The target is the thioredoxin TrxB1_1 from Actinomycetes, or possibly one domain of it. The binding site is a largely hydrophobic surface where helices meet beta strands, with charged residues at its rim.

Target sequence: MPTVSLNHDTFESTVTDNSLVLVDFWASYCRPCHAFAPTYERSAQTHPDVVHAKVDTQTEPALAAAAGVRSIPTVMAFRDGVLVITSPVPCPRPSSKT

Starting minibinder, 63 residues: DDEIERELERYVRLADEHFEKKGGSRIIRFFYENLLKAMERGSREEKAEYLAQLKALWRALQQ

Modelled complex:
């Protein structure tokens, strides 16, 4: 399954309408984000029952701030609409599932 | 631990009053309500992290 980009208009509905959603907070200037991206895309292909979403923190700074993002890349997991995991992604081979 | 619990309750009250009187960003409200739900399910050792998140949301509401 392809990853899906979210913005402030689509974030809430995507997270609440799906049972398990991962969200990768990233930015184009962030080299560790680009190093992580292939792992995240592979996870999306391996786990089609999990929504793999992305948020560009440059175009959605208020969304990132409200989410409490302190570093990028960071992956958040939502289960049944509730944030259950926040995991800053350590360089270079982080798991998108934690 | 009792201090963290009291601060959590205080910030929850402040946030609830803010949303009632002034409204606020939909996305900040979403994460606030999400945090409340997470706290209902979370362990005791996570309370300090919840407080830090709640304080950050409160600061975002003041801007």

All structures and binding outcomes here were computed, and none was measured.

At the start, the binder's second helix laid Ile27, Phe30 and Phe31 around target Phe11, while binder Asn34 hydrogen-bonded to the target backbone. From the third helix, Glu49 formed a salt bridge with target Arg70, and Leu57 rested on target Ala66. Each round edited the parent, meaning the best binder so far.

## Round 1: Phe30 and Leu57

Leucine in place of Phe30, with tryptophan in place of Leu57, scored below the parent. Phe30 had covered target Phe11, Glu12 and Val15, and the variant could not be placed reliably on the target. Leucine may have covered too little of that patch, or tryptophan may have crowded target Ala66.

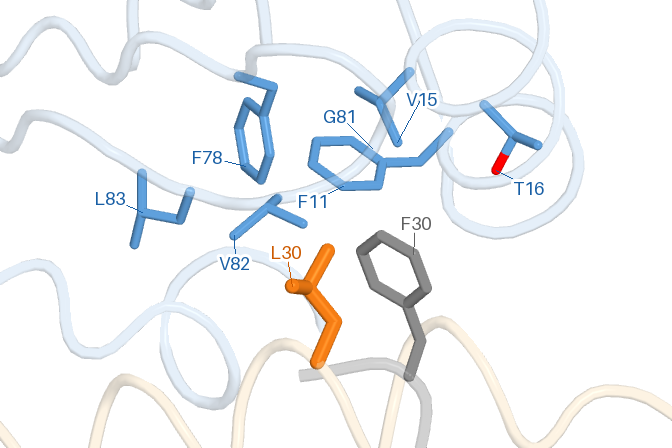
Leucine (orange) in place of binder Phe30 (gray), with target residues including Phe11 and Val15 in blue. In every panel, a dashed line is a polar contact in that particular model; the text goes by what most predictions agree on, which may be fewer bonds.

## Round 2: Phe31 and Ala52

With tyrosine in place of Phe31 and valine in place of Ala52, predicted affinity fell. Phe31 had nestled among target Phe11, Leu63, Ala66, Ala67 and Phe78, whereas Ala52, on the third helix, had no lasting contact. No clear binding mode emerged, perhaps because burying a hydroxyl in such a nonpolar pocket is costly.

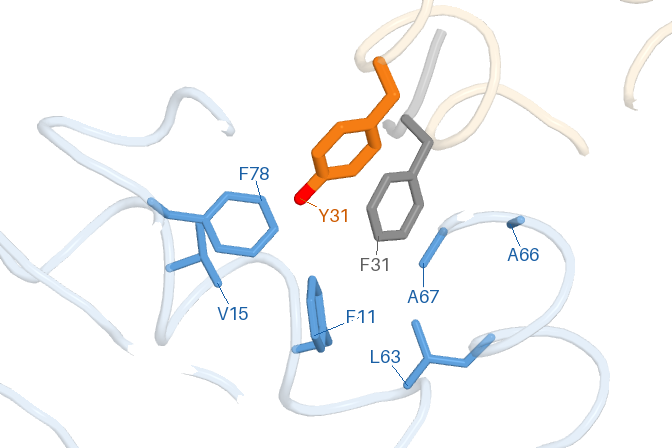
Tyrosine in place of binder Phe31, overlaid on the parent's pose, with target Phe11, Leu63 and Phe78.

## Round 3: Phe31 and Arg41

Methionine in place of Phe31 and phenylalanine in place of Arg41 ranked worse. Arg41, on the second helix, had only grazed target Arg79 and Val82. The new complex was uncertain, but flexible methionine plausibly filled the pocket less well than a flat ring.

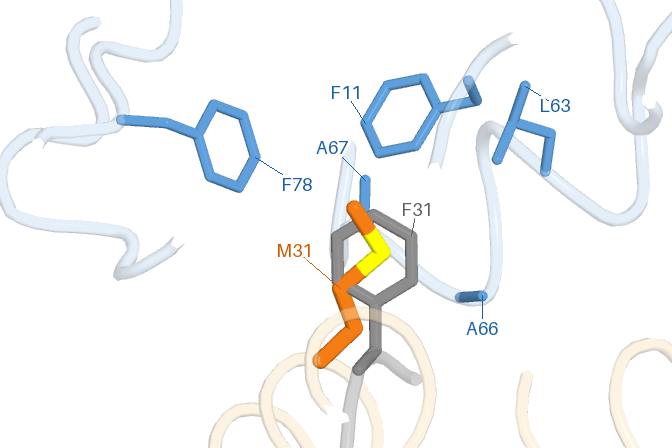
Methionine in place of binder Phe31, with target Phe11, Leu63, Ala66, Ala67 and Phe78.

## Round 4: Ile27 and Ala38

Alanine in place of Ile27, with proline in place of Ala38, came out behind in the prediction. Ile27 had leaned on target Phe11, Leu63 and Ala66, and Ala38 had brushed target Val82 and Leu83. Alanine removes hydrophobic bulk and proline can disrupt a helix, so either could explain why the variant found no settled position.

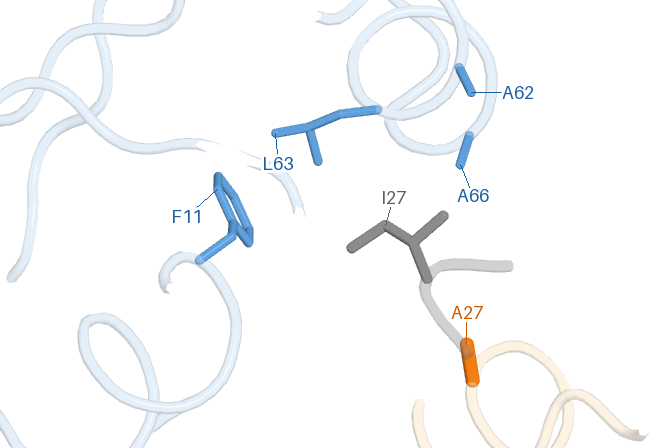
Alanine in place of binder Ile27, overlaid on the parent's pose, with target Phe11, Leu63 and Ala66.

## Round 5: Glu5 and Glu46

Aspartate in place of Glu5 and arginine in place of Glu46 scored above the parent. Neither glutamate had held a steady contact, nor did Asp5 on the first helix. Arg46, however, reached from the third helix to hydrogen-bond with the backbone of target Val84. That probably outweighed binder Asn34 losing its packing against target Leu83. Both edits were carried forward.

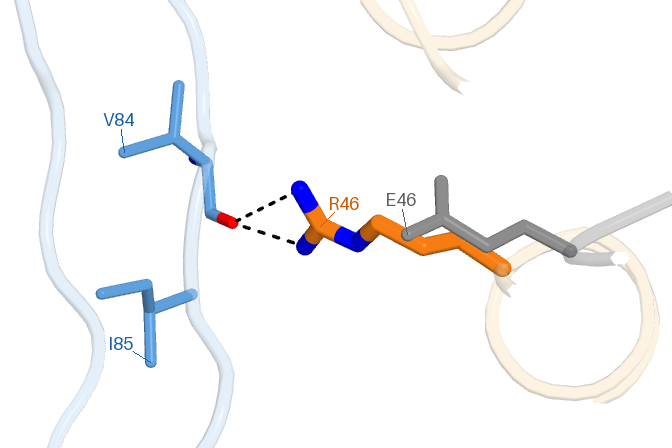
Arginine in place of binder Glu46, with target Val84 and Ile85.

## Round 6: Phe30 and Arg41

With methionine in place of Phe30 and lysine in place of Arg41, predicted affinity fell sharply. The model gave no dependable complex. Lysine preserved the charge at a position that only skimmed target Val82, so the likelier cause was losing the ring over target Phe11 and Val15.

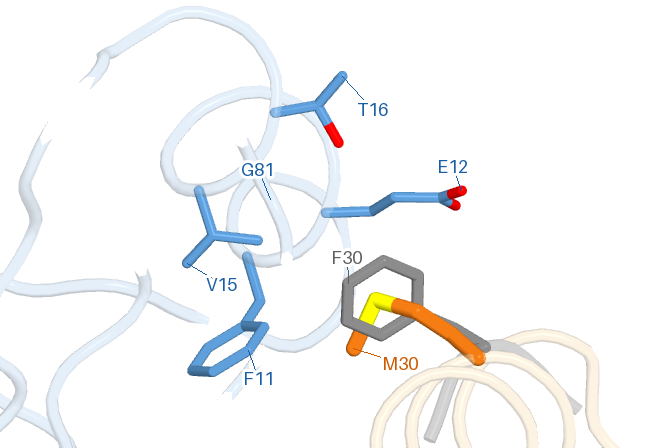
Methionine in place of binder Phe30, with target Phe11, Glu12 and Val15.

## Round 7: Arg26 and Ala56

Asparagine in place of Arg26 and lysine in place of Ala56 ranked far worse. Arg26, on the second helix, had formed a salt bridge with target Glu12, which a neutral amide cannot reproduce. Ala56, on the third, had lightly touched target Ala65 and Gly68, where lysine may have fitted poorly. The variant's own contacts were unresolved.

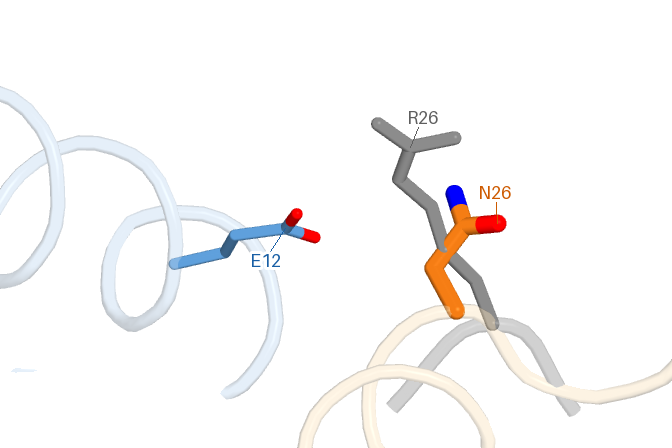
Asparagine in place of binder Arg26, with target Glu12.

## Round 8: Arg26 and Ala60

Glutamine in place of Arg26, with asparagine in place of Ala60, made the design much less likely to bind, by the model. Its placement was again uncertain. Glutamine is longer than asparagine but equally uncharged, which points to the lost bridge with target Glu12. Replacing helix-friendly Ala60, on the third helix beside target Ala65, may also have hurt.

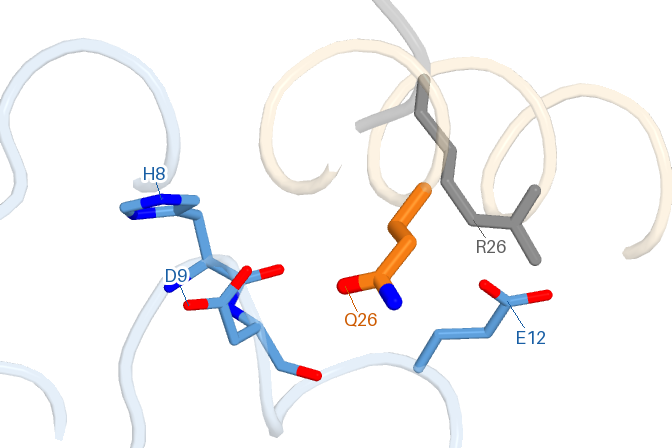
Glutamine in place of binder Arg26, with target His8, Asp9 and Glu12.

## Round 9: Ile27 and Arg59

Methionine in place of Ile27 and glutamine in place of Arg59 scored far below the parent. Arg59, on the third helix, had sat near target Arg70, so neutralizing it might have eased repulsion. Yet no convincing complex formed, suggesting that isoleucine's branched shape mattered against target Phe11 and Leu63.

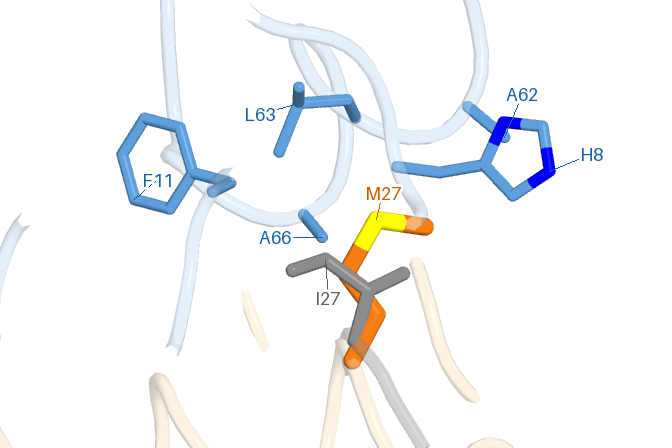
Methionine in place of binder Ile27, with target Phe11, Leu63 and Ala66.

## Round 10: Arg26 and Asn34

Asparagine in place of Arg26, with valine in place of Asn34, came out far behind in the prediction. Asn34 had hydrogen-bonded to the backbone of target Gly81 and Leu83, which valine's side chain cannot do. With the salt bridge also removed and no trustworthy structure, the two losses could not be separated.

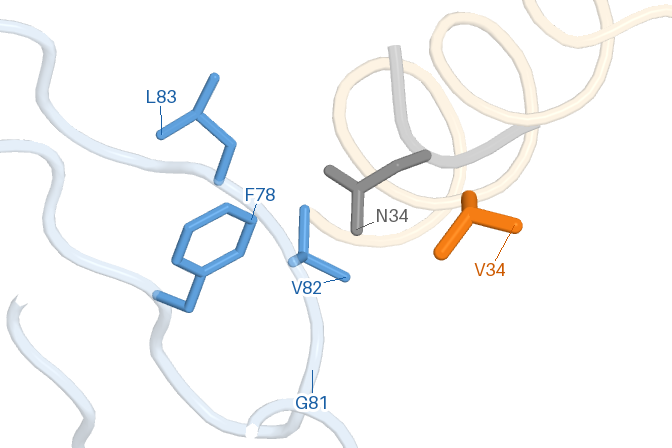
Valine in place of binder Asn34, overlaid on the parent's pose, with target Gly81, Val82 and Leu83.

## Round 11: Glu33, Lys37 and Gln53

With arginine in place of both Glu33 and Lys37, and leucine in place of Gln53, predicted affinity rose. On the second helix, Arg33 made no steady contact, and Arg37 lay against target Val82 as lysine had. On the third, Leu53 kept glutamine's glancing contact with target Leu83 and Thr86 and also brushed target Ala67 and Gly68.

Elsewhere, binder Asn34 gained packing against target Phe78, while binder Ile27 and Leu57 eased off target Ala66. Leucine may have suited its mostly nonpolar surroundings, but the contacts did not clearly explain the gain. All three edits were kept.

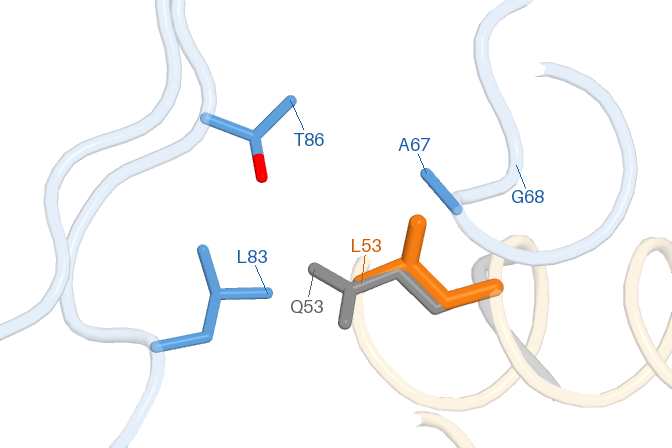
Leucine in place of binder Gln53, with target Ala67, Gly68, Leu83 and Thr86.

## Round 12: Phe31, Arg41 and Leu57

Isoleucine in place of Phe31, lysine in place of Arg41 and proline in place of Leu57 ranked far worse. In this parent, Phe31 still filled its pocket, Arg41 pressed against target Val82, and Leu57 just reached target Ala66. The variant had no reliable docking, with the missing ring and a proline inside the third helix both plausible causes.

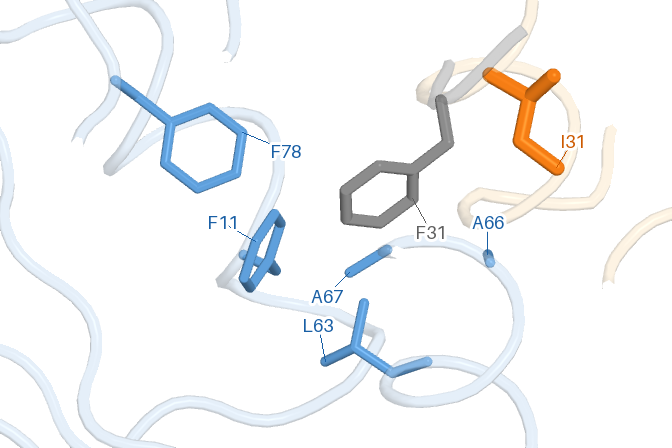
Isoleucine in place of binder Phe31, with target Phe11, Leu63, Ala66 and Ala67.

## Round 13: Phe31 and Ala60

Leucine in place of Phe31, with proline in place of Ala60, scored far below the parent. Its binding mode was unclear. Leucine is hydrophobic but offers target Phe11 and Leu63 less surface than a ring, and proline may have distorted the helix where Ala60 had rested on target Ala65.

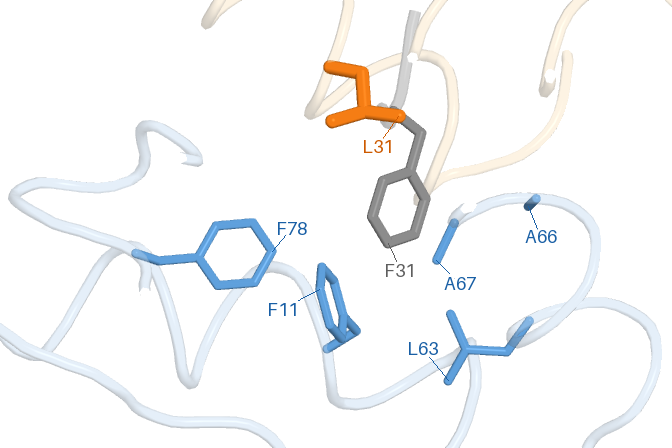
Leucine in place of binder Phe31, with target Phe11, Leu63 and Phe78.

## Round 14: Ile27, Phe30 and Phe31

With leucine in place of Ile27 and isoleucine in place of both Phe30 and Phe31, predicted affinity fell steeply. The whole cluster around target Phe11 changed at once, and the model could no longer seat the binder with confidence. Every replacement was hydrophobic, so size and shape apparently mattered too.

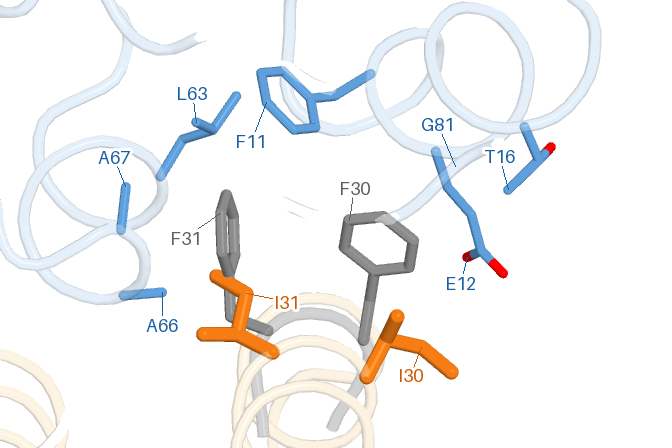
Isoleucines in place of binder Phe30 and Phe31, overlaid on the parent's pose, with target Phe11, Glu12 and Leu63.

## Round 15: Ala48 and Ala52

Proline in place of Ala48 and arginine in place of Ala52 came out ahead in the prediction. Neither third-helix alanine had engaged the target steadily, nor did Pro48. Arg52 hydrogen-bonded to the backbone of target Gly68 and lay against target Arg70, contacts that probably outweighed the repulsion between the two arginines. Both edits joined the parent.

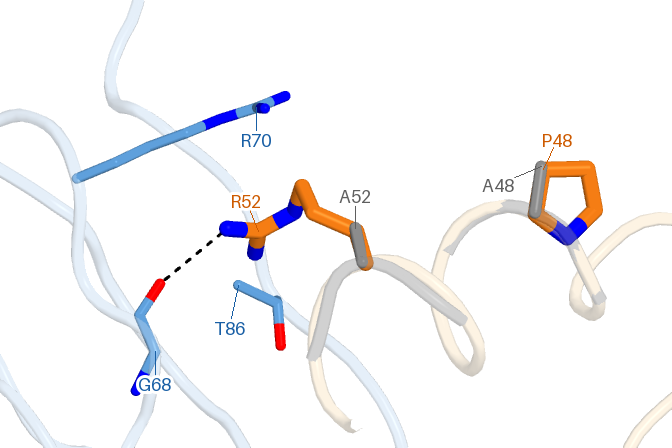
Arginine in place of binder Ala52 and proline in place of Ala48, with target Gly68, Arg70 and Thr86.

## Round 16: Arg44 and Glu49

Proline in place of Arg44, with methionine in place of Glu49, ranked better. Position 44, early in the third helix, had no steady contact before or after. Glu49 by now only grazed target Thr86, whereas Met49 settled against target Ile85 and Thr86, likely a better match for that strand. Binder Ala38, Arg46 and Leu53 also gained packing against target Leu83, Val84 and Thr86, respectively. Both edits were kept.

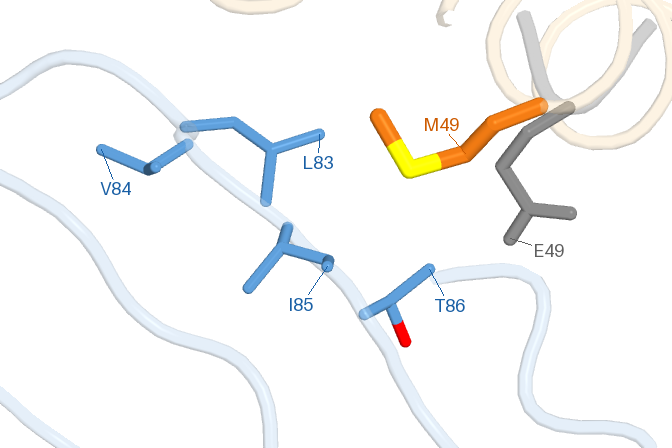
Methionine in place of binder Glu49, with target Leu83, Val84, Ile85 and Thr86.

## The final design

The best design combined the edits of rounds 5, 11, 15 and 16. It ranked far better than the start, with a confidently predicted interface.

Final sequence: DDEIDRELERYVRLADEHFEKKGGSRIIRFFYRNLLRAMERGSPERKPMYLRLLKALWRALQQ

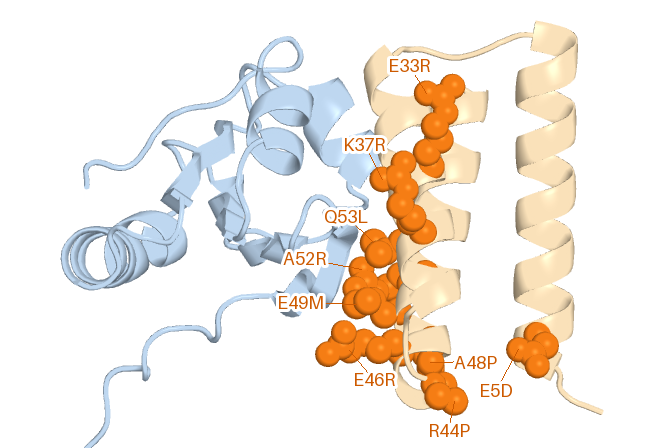
The final complex, with the target pale blue, the binder pale orange and side chains that differ from the start as orange spheres.

The predictions favored a binder whose second helix carried branched Ile27 and aromatic Phe30 and Phe31 around target Phe11. Flanking these, they favored a positive Arg26 for target Glu12 and an Asn34 amide for the backbone of target Gly81 and Leu83, with binder Arg37 and Ala38 covering target Val82 and Leu83.

On the third helix, they favored long side chains that extended the interface: Arg46 to the backbone of target Val84, nonpolar Met49 and Leu53 around target Thr86, and Arg52 against target Arg70.

Because edits always came in groups, these individual roles remain inferences. The predictions argued against neutralizing binder position 26, removing the amide at 34, or replacing 27, 30 or 31, even with other hydrophobic residues. Proline was tolerated at 44 and 48, off the interface and early in the third helix, but looked best avoided at 38, 57 and 60, where the helices faced the target.